Researcher: The target is an alpha/beta hydrolase fold protein from an unclassified Ruminococcus. Its sequence, possibly a single domain, is: MKDGITKQYAVDEVKDTVKYMSNNADEYGIDSDNIFILGYSAGGYHAMAAALQLHKEGINVSGQILCYPFISDISEQYSELTDEQKKTIPPALFILAGDEPIGKGSPEYKSALDDNGIPTELITYDGALHGFIEENNPEYDKLHFHDSKSPEQEKMAGQTEDDIYAWIDKIIND

The starting nanobody, numbered sequentially and not by an antibody scheme, is: QVQLVETGGGLVQPGGSLRLSCTASGFTGEIFLMTWYRQAPGKQRELVAVIFVVNDNTNYTDSVRGRFTISRDNTKNMVYLQMNSLKPEDTAVYYCNVGFGPSWGQGTQVTVSS

Modelled complex:
């Protein structure tokens, strides 16, 4: 299996989910004008790629919540957009886990978005380990990929959830 | 099943160098990145270096940036950590990981002491 095909399949799943929810919003009681995407780690890469590809198709989510995302080649994908497209990407919230290396690419991508007038925020949780949000969520107690489970990490995960909701409220009420 | 074997640790004086190696086998699916973690006594294991397979881009924690270099040999399923200018604070058990998988090796002890 080729790497590019596998990556695009995961991105296509996110795109399909957004399109399905948008098209079926009334049936599920969803406000189609307020769909947000959220991704952790590799899922953050998939979320960003999906947002860019949907945007090129004329479909915009209300915002992107990017928790210690893999930036990888996202900056290159963004740079290939037209000037108009670059200025209309959905707002982004970046959540970083302390000093860990995965999040180090986020400030550069955020800067590119800022330069084009996209609303962005970046919050770093000092002392947080990569994976601290998803691995300390009681609903996903089987997630142990990053070895980030502890009472201290769980407390920060809860604080992060509050910050995410506050950001969403700000975007919706703008 | 994924198996990870770390080697290359040892006792070294401050300012010294070590080269860690990791052999990975038994993995299935696409590998997006390879990493090194370390765990100091009484602390949680922390991610210190990453290499992305698609473009070989690397990132590091601030505490090791400029001193440690992660690299890989795709033909031998190996990942390396070149550690230079070692400090007592680098004392830890070092672990590699592939694709953020749930499997861990036994690690390799690095001790930096005069």
């Amino acid at each position: 299996m080729k790497d590019g095909i596998t990556k695009q399949y995961a991105v296509d799943e996110v795109k399909d989910t957004v399109k399905y929810m948008s098209n079926n919003a009334d049936e599920y009681g969803i406000d189609s004008d307020n769909i947000f995407i959220l991704g952790y780690s590799a899922g953050g890469y998939h979320a960003m790629a999906a947002a860019l590809q949907l945007h090129k198709e004329g479909i915009n989510v209300s915002g992107q919540i990017l928790c210690y995302p893999f930036i990888s080649d996202i900056s290159e994908q963004y740079s290939e957009l037209t000037d108009e497209q670059k200025k209309t990407i959905p707002p982004a919230l970046f959540i970083l886990a302390g000093d860990e290396p995965i999040g180090k690419g986020s400030p550069e991508y955020k800067s590119a978005l800022d330069d084009n007038g996209i609303p962005t925020e970046l919050i770093t949780y000092d002392g947080a380990l990569h994976g601290f949000i998803e691995e300390n969520n009681p609903e996903y107690d089987k997630l142990h990929f990053h070895d980030s489970k502890s009472p201290e990490q769980e407390k920060m995960a809860g604080q992060t959830e509050d910050d995410i909701y506050a950001w969403i409220d700000k975007i919706i009420n703008d | 099943q994924v198996q990870l074997v770390e080697t290359g640790g040892g006792l070294v004086q401050p300012g010294g160098s070590l080269r860690l190696s990791c052999t990975a086998s038994g993995f299935t699916g696409e590998i997006f990145l390879m990493t090194w973690y370390r765990q100091a006594p009484g602390k949680q294991r922390e991610l210190v270096a990453v290499i992305f397979v698609v473009n070989d881009n690397t990132n590091y924690t601030d505490s090791v940036r400029g001193r440690f270099t992660i690299s890989r040999d795709n033909t031998k399923n190996m990942v390396y950590l070149q550690m230079n200018s070692l400090k007592p604070e680098d004392t830890a058990v070092y672990y590699c990981n592939v694709g953020f998988g749930p499997s861990w090796g036994q690690g390799t002890q690095v001790t930096v002491s005069s």

Where does it sit?

Modeller: On loops and helices, around the target's Phe70, Pro101, Ile102 and His146. All structures and effects here come from comparing predicted interfaces, not from measurement. Replaced residues always belong to the binder, and the residues they touch to the target.

Researcher: What do V50A, N55E and F100K do together?

Modeller: In CDR2, Val50 rests on Pro101 and Ile102, and Asn55 grazes Ser72. Phe100 in CDR3 meets Phe70, Ile102, His130 and His146. The variant is a large predicted loss, with no reliable pose. Giving up two hydrophobic contacts may be responsible.

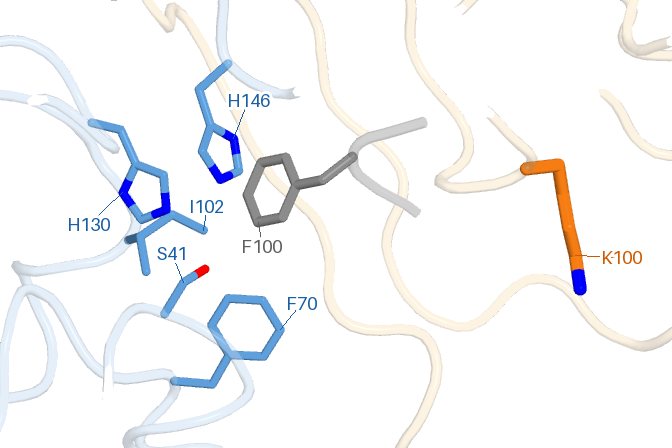
F100K on the earlier pose near Phe70, Ile102 and His146, with the old side chain gray, the new orange and target residues blue. The close-ups each come from a single predicted structure, whose polar contacts are dashed; the text counts only contacts that most of the models share.

Researcher: And F32N with F100W?

Modeller: Phe32 in CDR1 lies against Lys7 and Phe70, and Phe100 is as before. The pair is computed to be strongly unfavorable and yields no dependable placement. Asparagine may be too polar, or tryptophan too bulky.

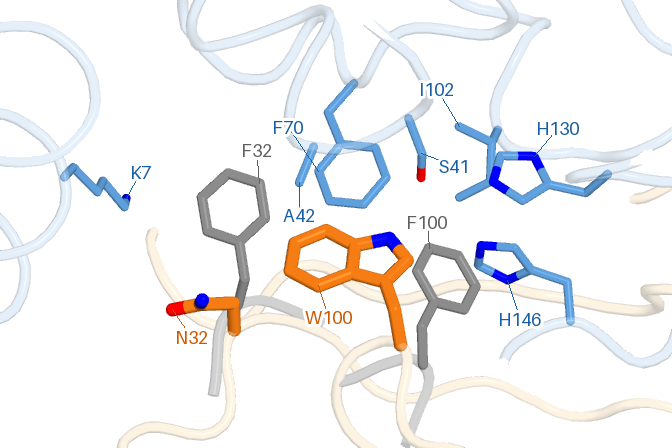
F100W and F32N on the earlier pose, near Lys7, Phe70 and His146.

Researcher: What about E30Q, L33I and F100Y?

Modeller: Alongside Phe100, this changes two CDR1 residues: Glu30, which brushes Lys2, Gly4, Thr6 and Lys7, and Leu33, which contacts Phe70. It is predicted to be very harmful. The pose is uncertain, so contacts cannot explain why such conservative replacements cost so much.

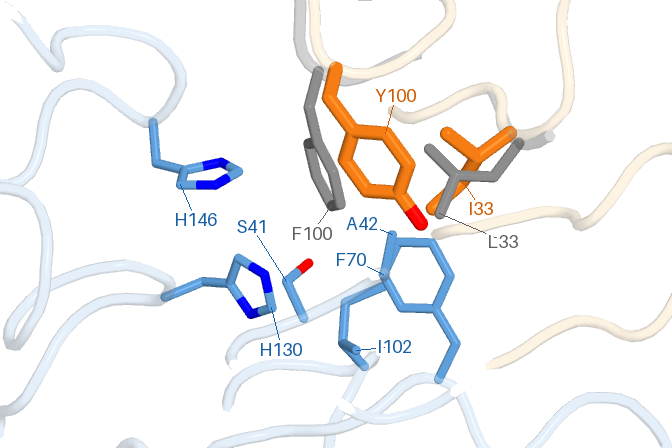
F100Y and L33I on the earlier pose, near Phe70, Ile102 and His146.

Researcher: How about F52L and V54T in CDR2?

Modeller: Phe52 leans on Phe70, while Val54 just reaches Lys7 and Ser72. The change is predicted to be harmless, though no improvement. Leu52 still meets Phe70 and Thr54 has no stable partner, so a ring at 52 seems dispensable.

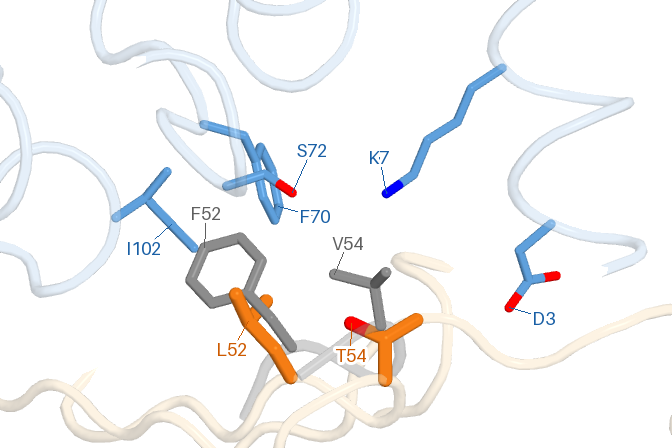
F52L and V54T, with Lys7, Phe70 and Ser72.

Researcher: Take L33F, V53T and F100D.

Modeller: Leu33 touches Phe70, Val53 has no lasting contact, and Phe100 lies among Phe70, Ile102 and the two histidines. The result is computed to be neutral, so the start remains the working design. Phe33 now also reaches Ile102, and Asp100 hydrogen-bonds to Ser41, His146 and the Ala42 backbone. These contacts may offset the lost ring.

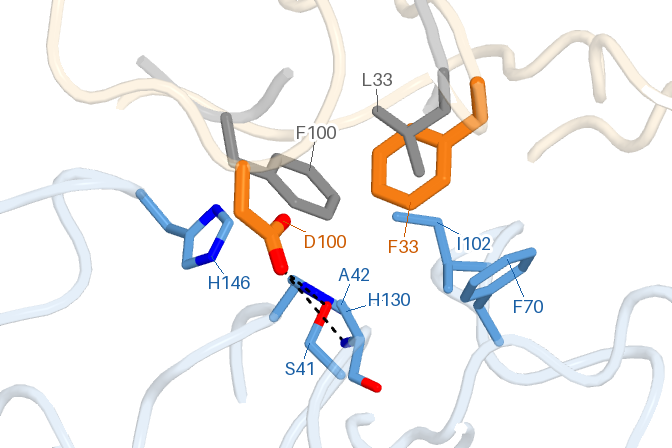
F100D and L33F, with Ser41, Ala42, Phe70, Ile102 and His146.

Researcher: What happens with E30K and N59V?

Modeller: Glu30 skims the target's N-terminal stretch, and Asn59 in CDR2 sits against Pro101 and Lys104. The predicted loss is large, and no credible pose emerges. A positive charge near the target's Lys2 and Lys7 could be repelled, though Val59 may contribute.

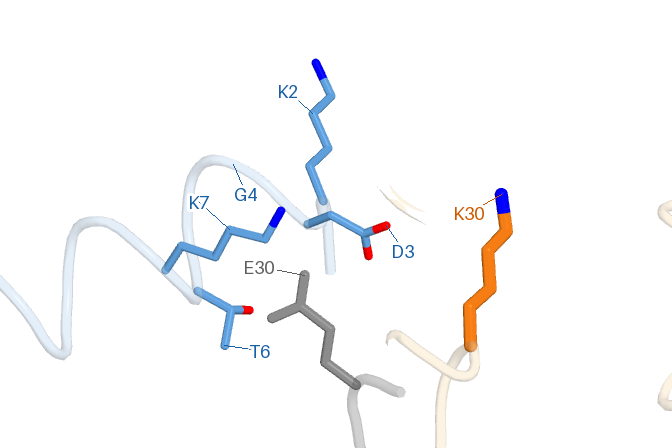
E30K on the earlier pose, near Lys2, Thr6 and Lys7.

Researcher: And E30L with F32I?

Modeller: Glu30 lies lightly against Lys7 and its neighbors, and Phe32 contacts Lys7 and Phe70. This is computed to be highly unfavorable, without a trustworthy pose. Losing the acid or branching close to the backbone could each matter.

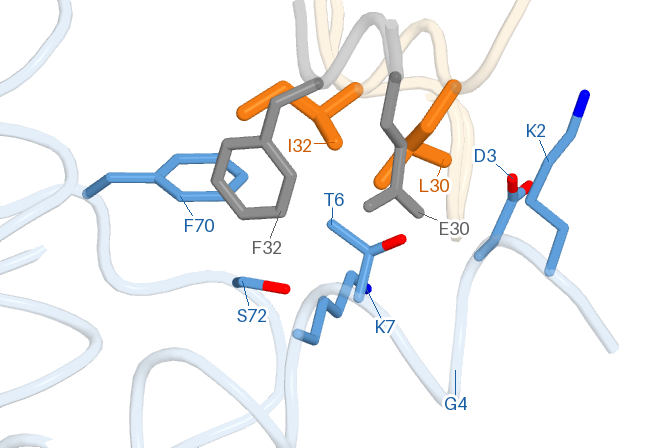
E30L and F32I, with Lys2, Lys7 and Phe70.

Researcher: What does N57E do alone?

Modeller: Asn57 in CDR2 has no consistent target contact. The replacement is predicted to be helpful and enters the working design. Glu57 finds no steady partner either, and the binder's Phe32 leaves Lys7, so the contacts do not explain the gain.

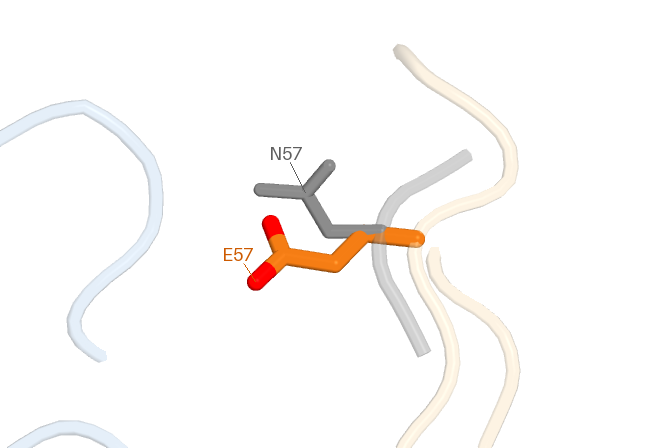
N57E, with no target residue close enough to draw.

Researcher: How do F32S, F52K and P102I fare?

Modeller: Phe32 now lacks a stable contact, Phe52 rests on Phe70, and Pro102 in CDR3 meets Phe145. They bring a large predicted loss and an unresolved pose. Replacing two aromatics with polar residues, or freeing the loop from its proline, might be the cause.

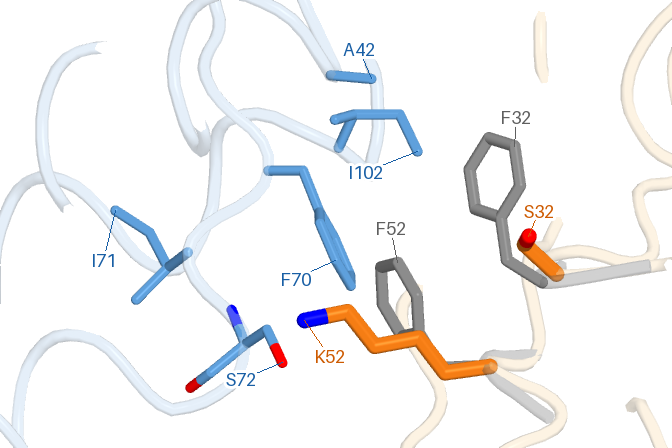
F52K and F32S on the earlier pose, near Ala42, Phe70 and Ser72.

Researcher: What about F52G with F100D?

Modeller: Phe52 contacts Phe70, and Phe100 contacts Ile102, His130 and His146. The pair is computed to be strongly favorable, and both are carried forward. Gly52 only grazes Phe70 and Asp100 only grazes Phe145, but the binder's Phe32 gains Ala42, Tyr45 and Ser72. Removing two rings may let CDR1 settle against the target, though neither replacement can be credited alone.

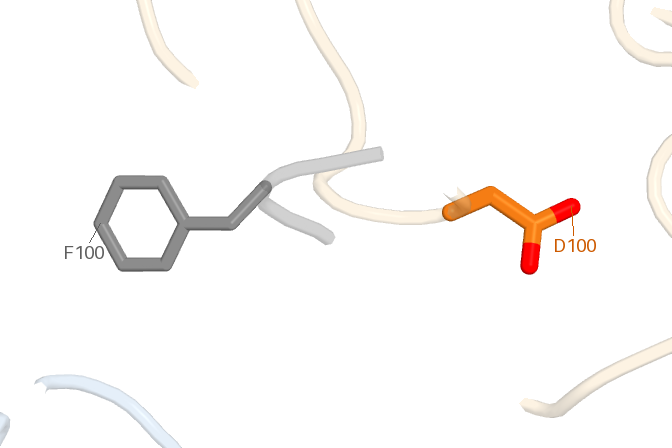
F100D, with the old binder laid onto the new pose and no target residue close enough to draw.

Researcher: And F32Y with P102F?

Modeller: Phe32 now sits among Lys7, Ala42, Tyr45, Phe70 and Ser72, while Pro102 skims Phe145. This is a predicted loss. Tyr32 hydrogen-bonds to His46 and Phe102 packs against Phe145, but Tyr32 lacks the Ala42 and Ser72 contacts, and CDR2 loses contacts with Phe70 and Asp73. The extra bulk may shift the binder.

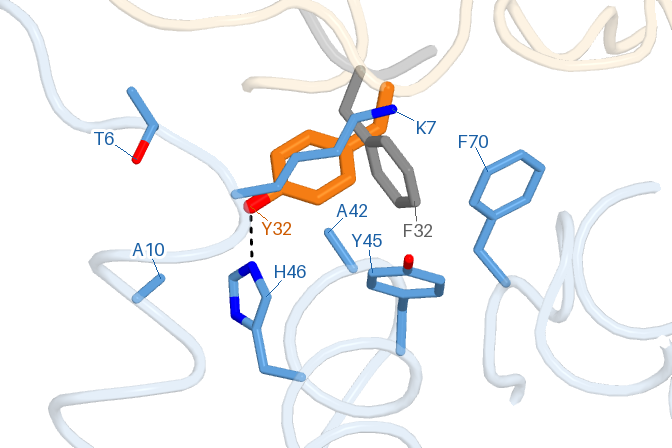
F32Y, with Lys7, Tyr45, His46 and Phe70.

Researcher: Consider V50P, G52A and D100E.

Modeller: Val50 covers Phe70, Pro101 and Ile102. Gly52 is just within reach of Phe70, as Asp100 is of Phe145. The variant is predicted to be very harmful. Ala52 meets Phe70, but Pro50 and the binder's Glu57 lose it, and Glu100 holds nothing steadily. Proline may distort the strand leading into CDR2.

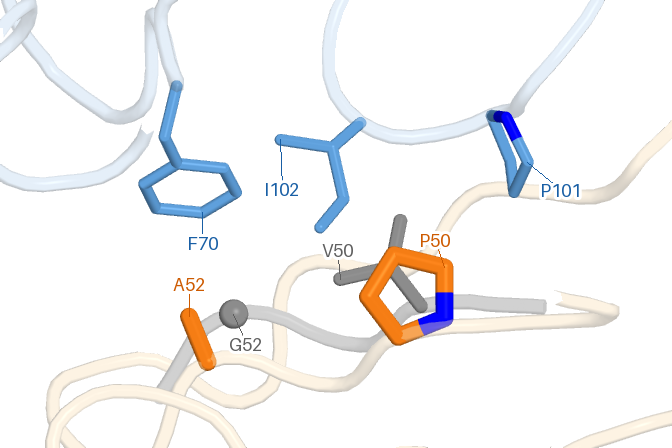
V50P and G52A, with Phe70, Pro101 and Ile102.

Researcher: What of G29W, F32L and L33F, all in CDR1?

Modeller: Gly29 brushes Ile5, Phe32 occupies the patch around Tyr45, and Leu33 touches Phe70. The trio is a predicted gain and joins the working design. Trp29 lies on Ile5, Leu32 trades Ser72 for His46, and Phe33 spans Ala42, Phe70 and Ile102. The binder's Asp100 also hydrogen-bonds to Ser41. Broader hydrophobic packing is the likely shared benefit.

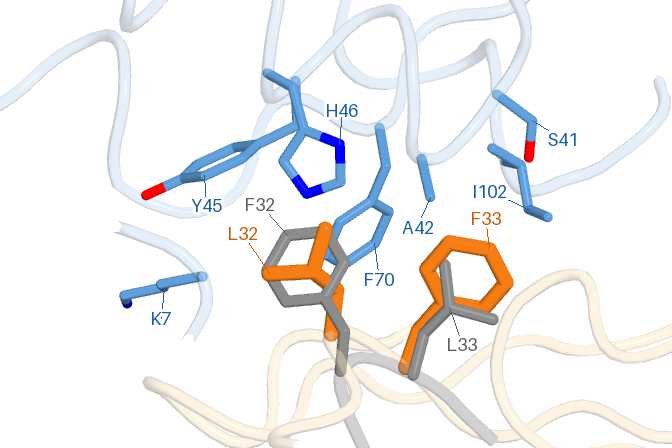
F32L and L33F, with Ala42, Tyr45, His46, Phe70 and Ile102.

Researcher: Does T28Q matter?

Modeller: Thr28 in CDR1 forms a backbone-to-backbone hydrogen bond with Gly4. The replacement is computed to be neutral, and threonine stays. Gln28 keeps no regular contact, which suggests that this bond contributes little.

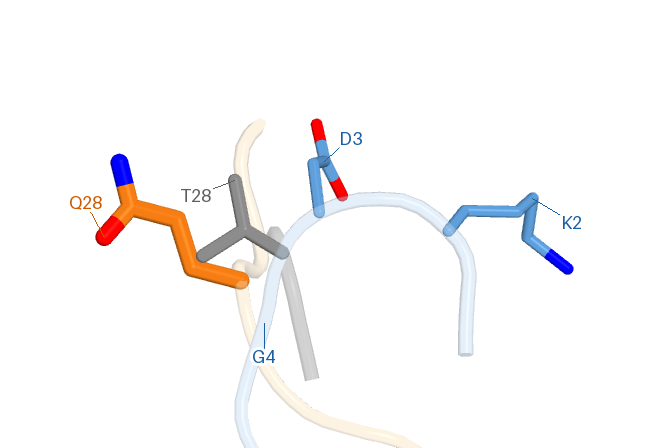
T28Q, with Lys2, Asp3 and Gly4.

Researcher: How about E30M, L32V and D100Y?

Modeller: Glu30 now hydrogen-bonds to the backbones of Ile5 and Lys7 and rests on Thr6 and Lys7. Leu32 fills the Tyr45 patch, and Asp100 bonds to Ser41 and His146. The predicted loss is large, with no reliable pose. Three well-connected residues change at once, so any of them could account for it.

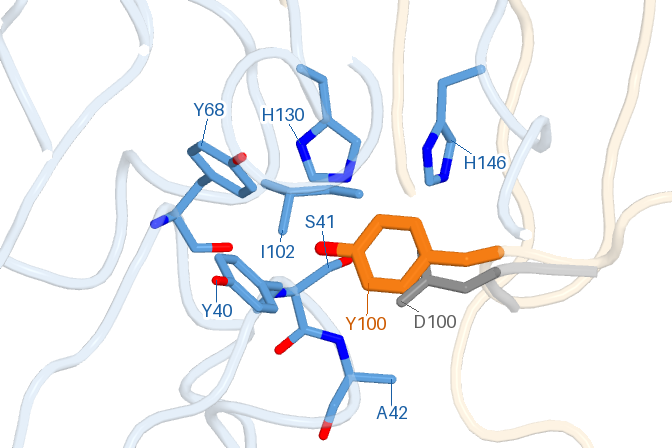
D100Y on the earlier pose, near Ser41, His130 and His146.

Researcher: And G52R, V54I and G101S?

Modeller: All three make only glancing contact: Gly52 with Phe70, Val54 with Lys7, Ser72 and Asp73, and Gly101 in CDR3 with Phe145. The combination is computed to be unfavorable. Ile54 and Ser101 remain peripheral. Arg52 reaches Phe70 and bonds to the Ser72 backbone, while the binder's Glu57 loses both residues, so arginine may displace it.

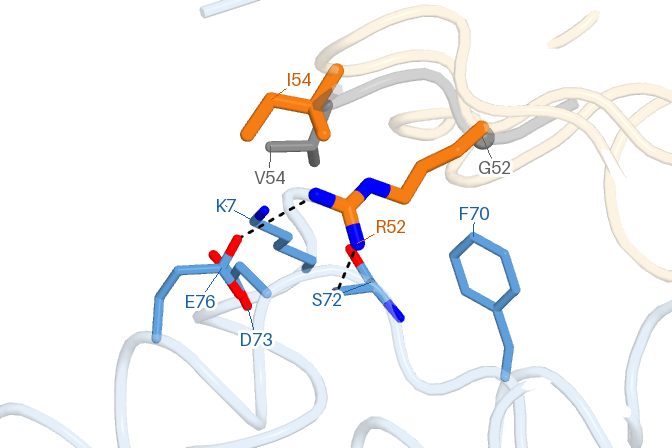
G52R and V54I, with Phe70, Ser72 and Asp73.

Researcher: What does F33S do by itself?

Modeller: Phe33 bridges Ala42, Phe70 and Ile102. The replacement is predicted to be very harmful. Ser33 keeps only Phe70, and the binder's Trp29, Leu47 and Glu57 also lose contacts. A large hydrophobic side chain here appears to steady the wider interface.

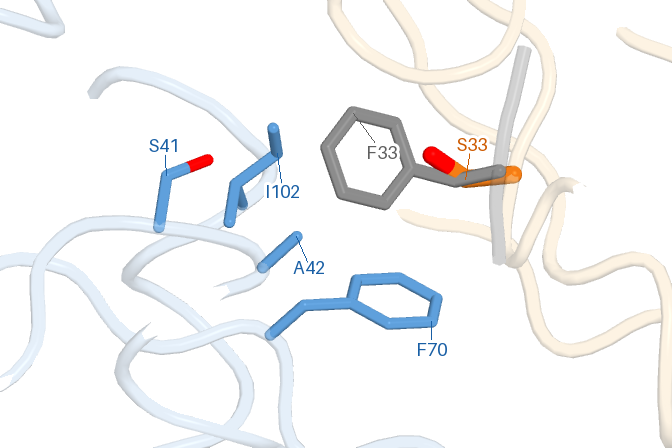
F33S, with Ala42, Phe70 and Ile102.

Researcher: Which design is best overall?

Modeller: The one carrying G29W, F32L, L33F, F52G, N57E and F100D, a large predicted gain over the start with a confidently modelled interface: QVQLVETGGGLVQPGGSLRLSCTASGFTWEILFMTWYRQAPGKQRELVAVIGVVNDETNYTDSVRGRFTISRDNTKNMVYLQMNSLKPEDTAVYYCNVGDGPSWGQGTQVTVSS

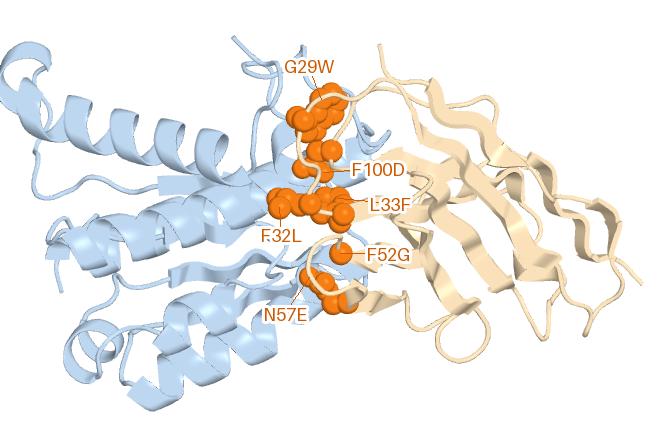
The final complex, with the target pale blue, the binder pale orange and side chains that differ from the start as orange spheres.

Researcher: What does this target want from a binder?

Modeller: The predictions favor a hydrophobic CDR1: phenylalanine at 33 across the target's Ala42, Phe70 and Ile102, leucine at 32 by Tyr45 and His46, and tryptophan at 29 on Ile5. Position 33 has the most direct evidence, since the others changed only in groups. They also favor glycine at 52 paired with aspartate at 100, which bonds to the target's Ser41 and His146, and glutamate at 57, which ends up beside Phe70 and Ser72.

The binder's unchanged Leu47 and Val50 cover the target's Pro101 and Ile102, and its Asp62 forms a salt bridge with Lys104. Glu30 looks worth keeping, as every variant replacing it is a large predicted loss, though none isolates it.

The predictions argue against serine at 33. More tentatively, they disfavor small polar or beta-branched residues at 32, positive charge at 52, proline at 50, and lysine, tyrosine or tryptophan at 100.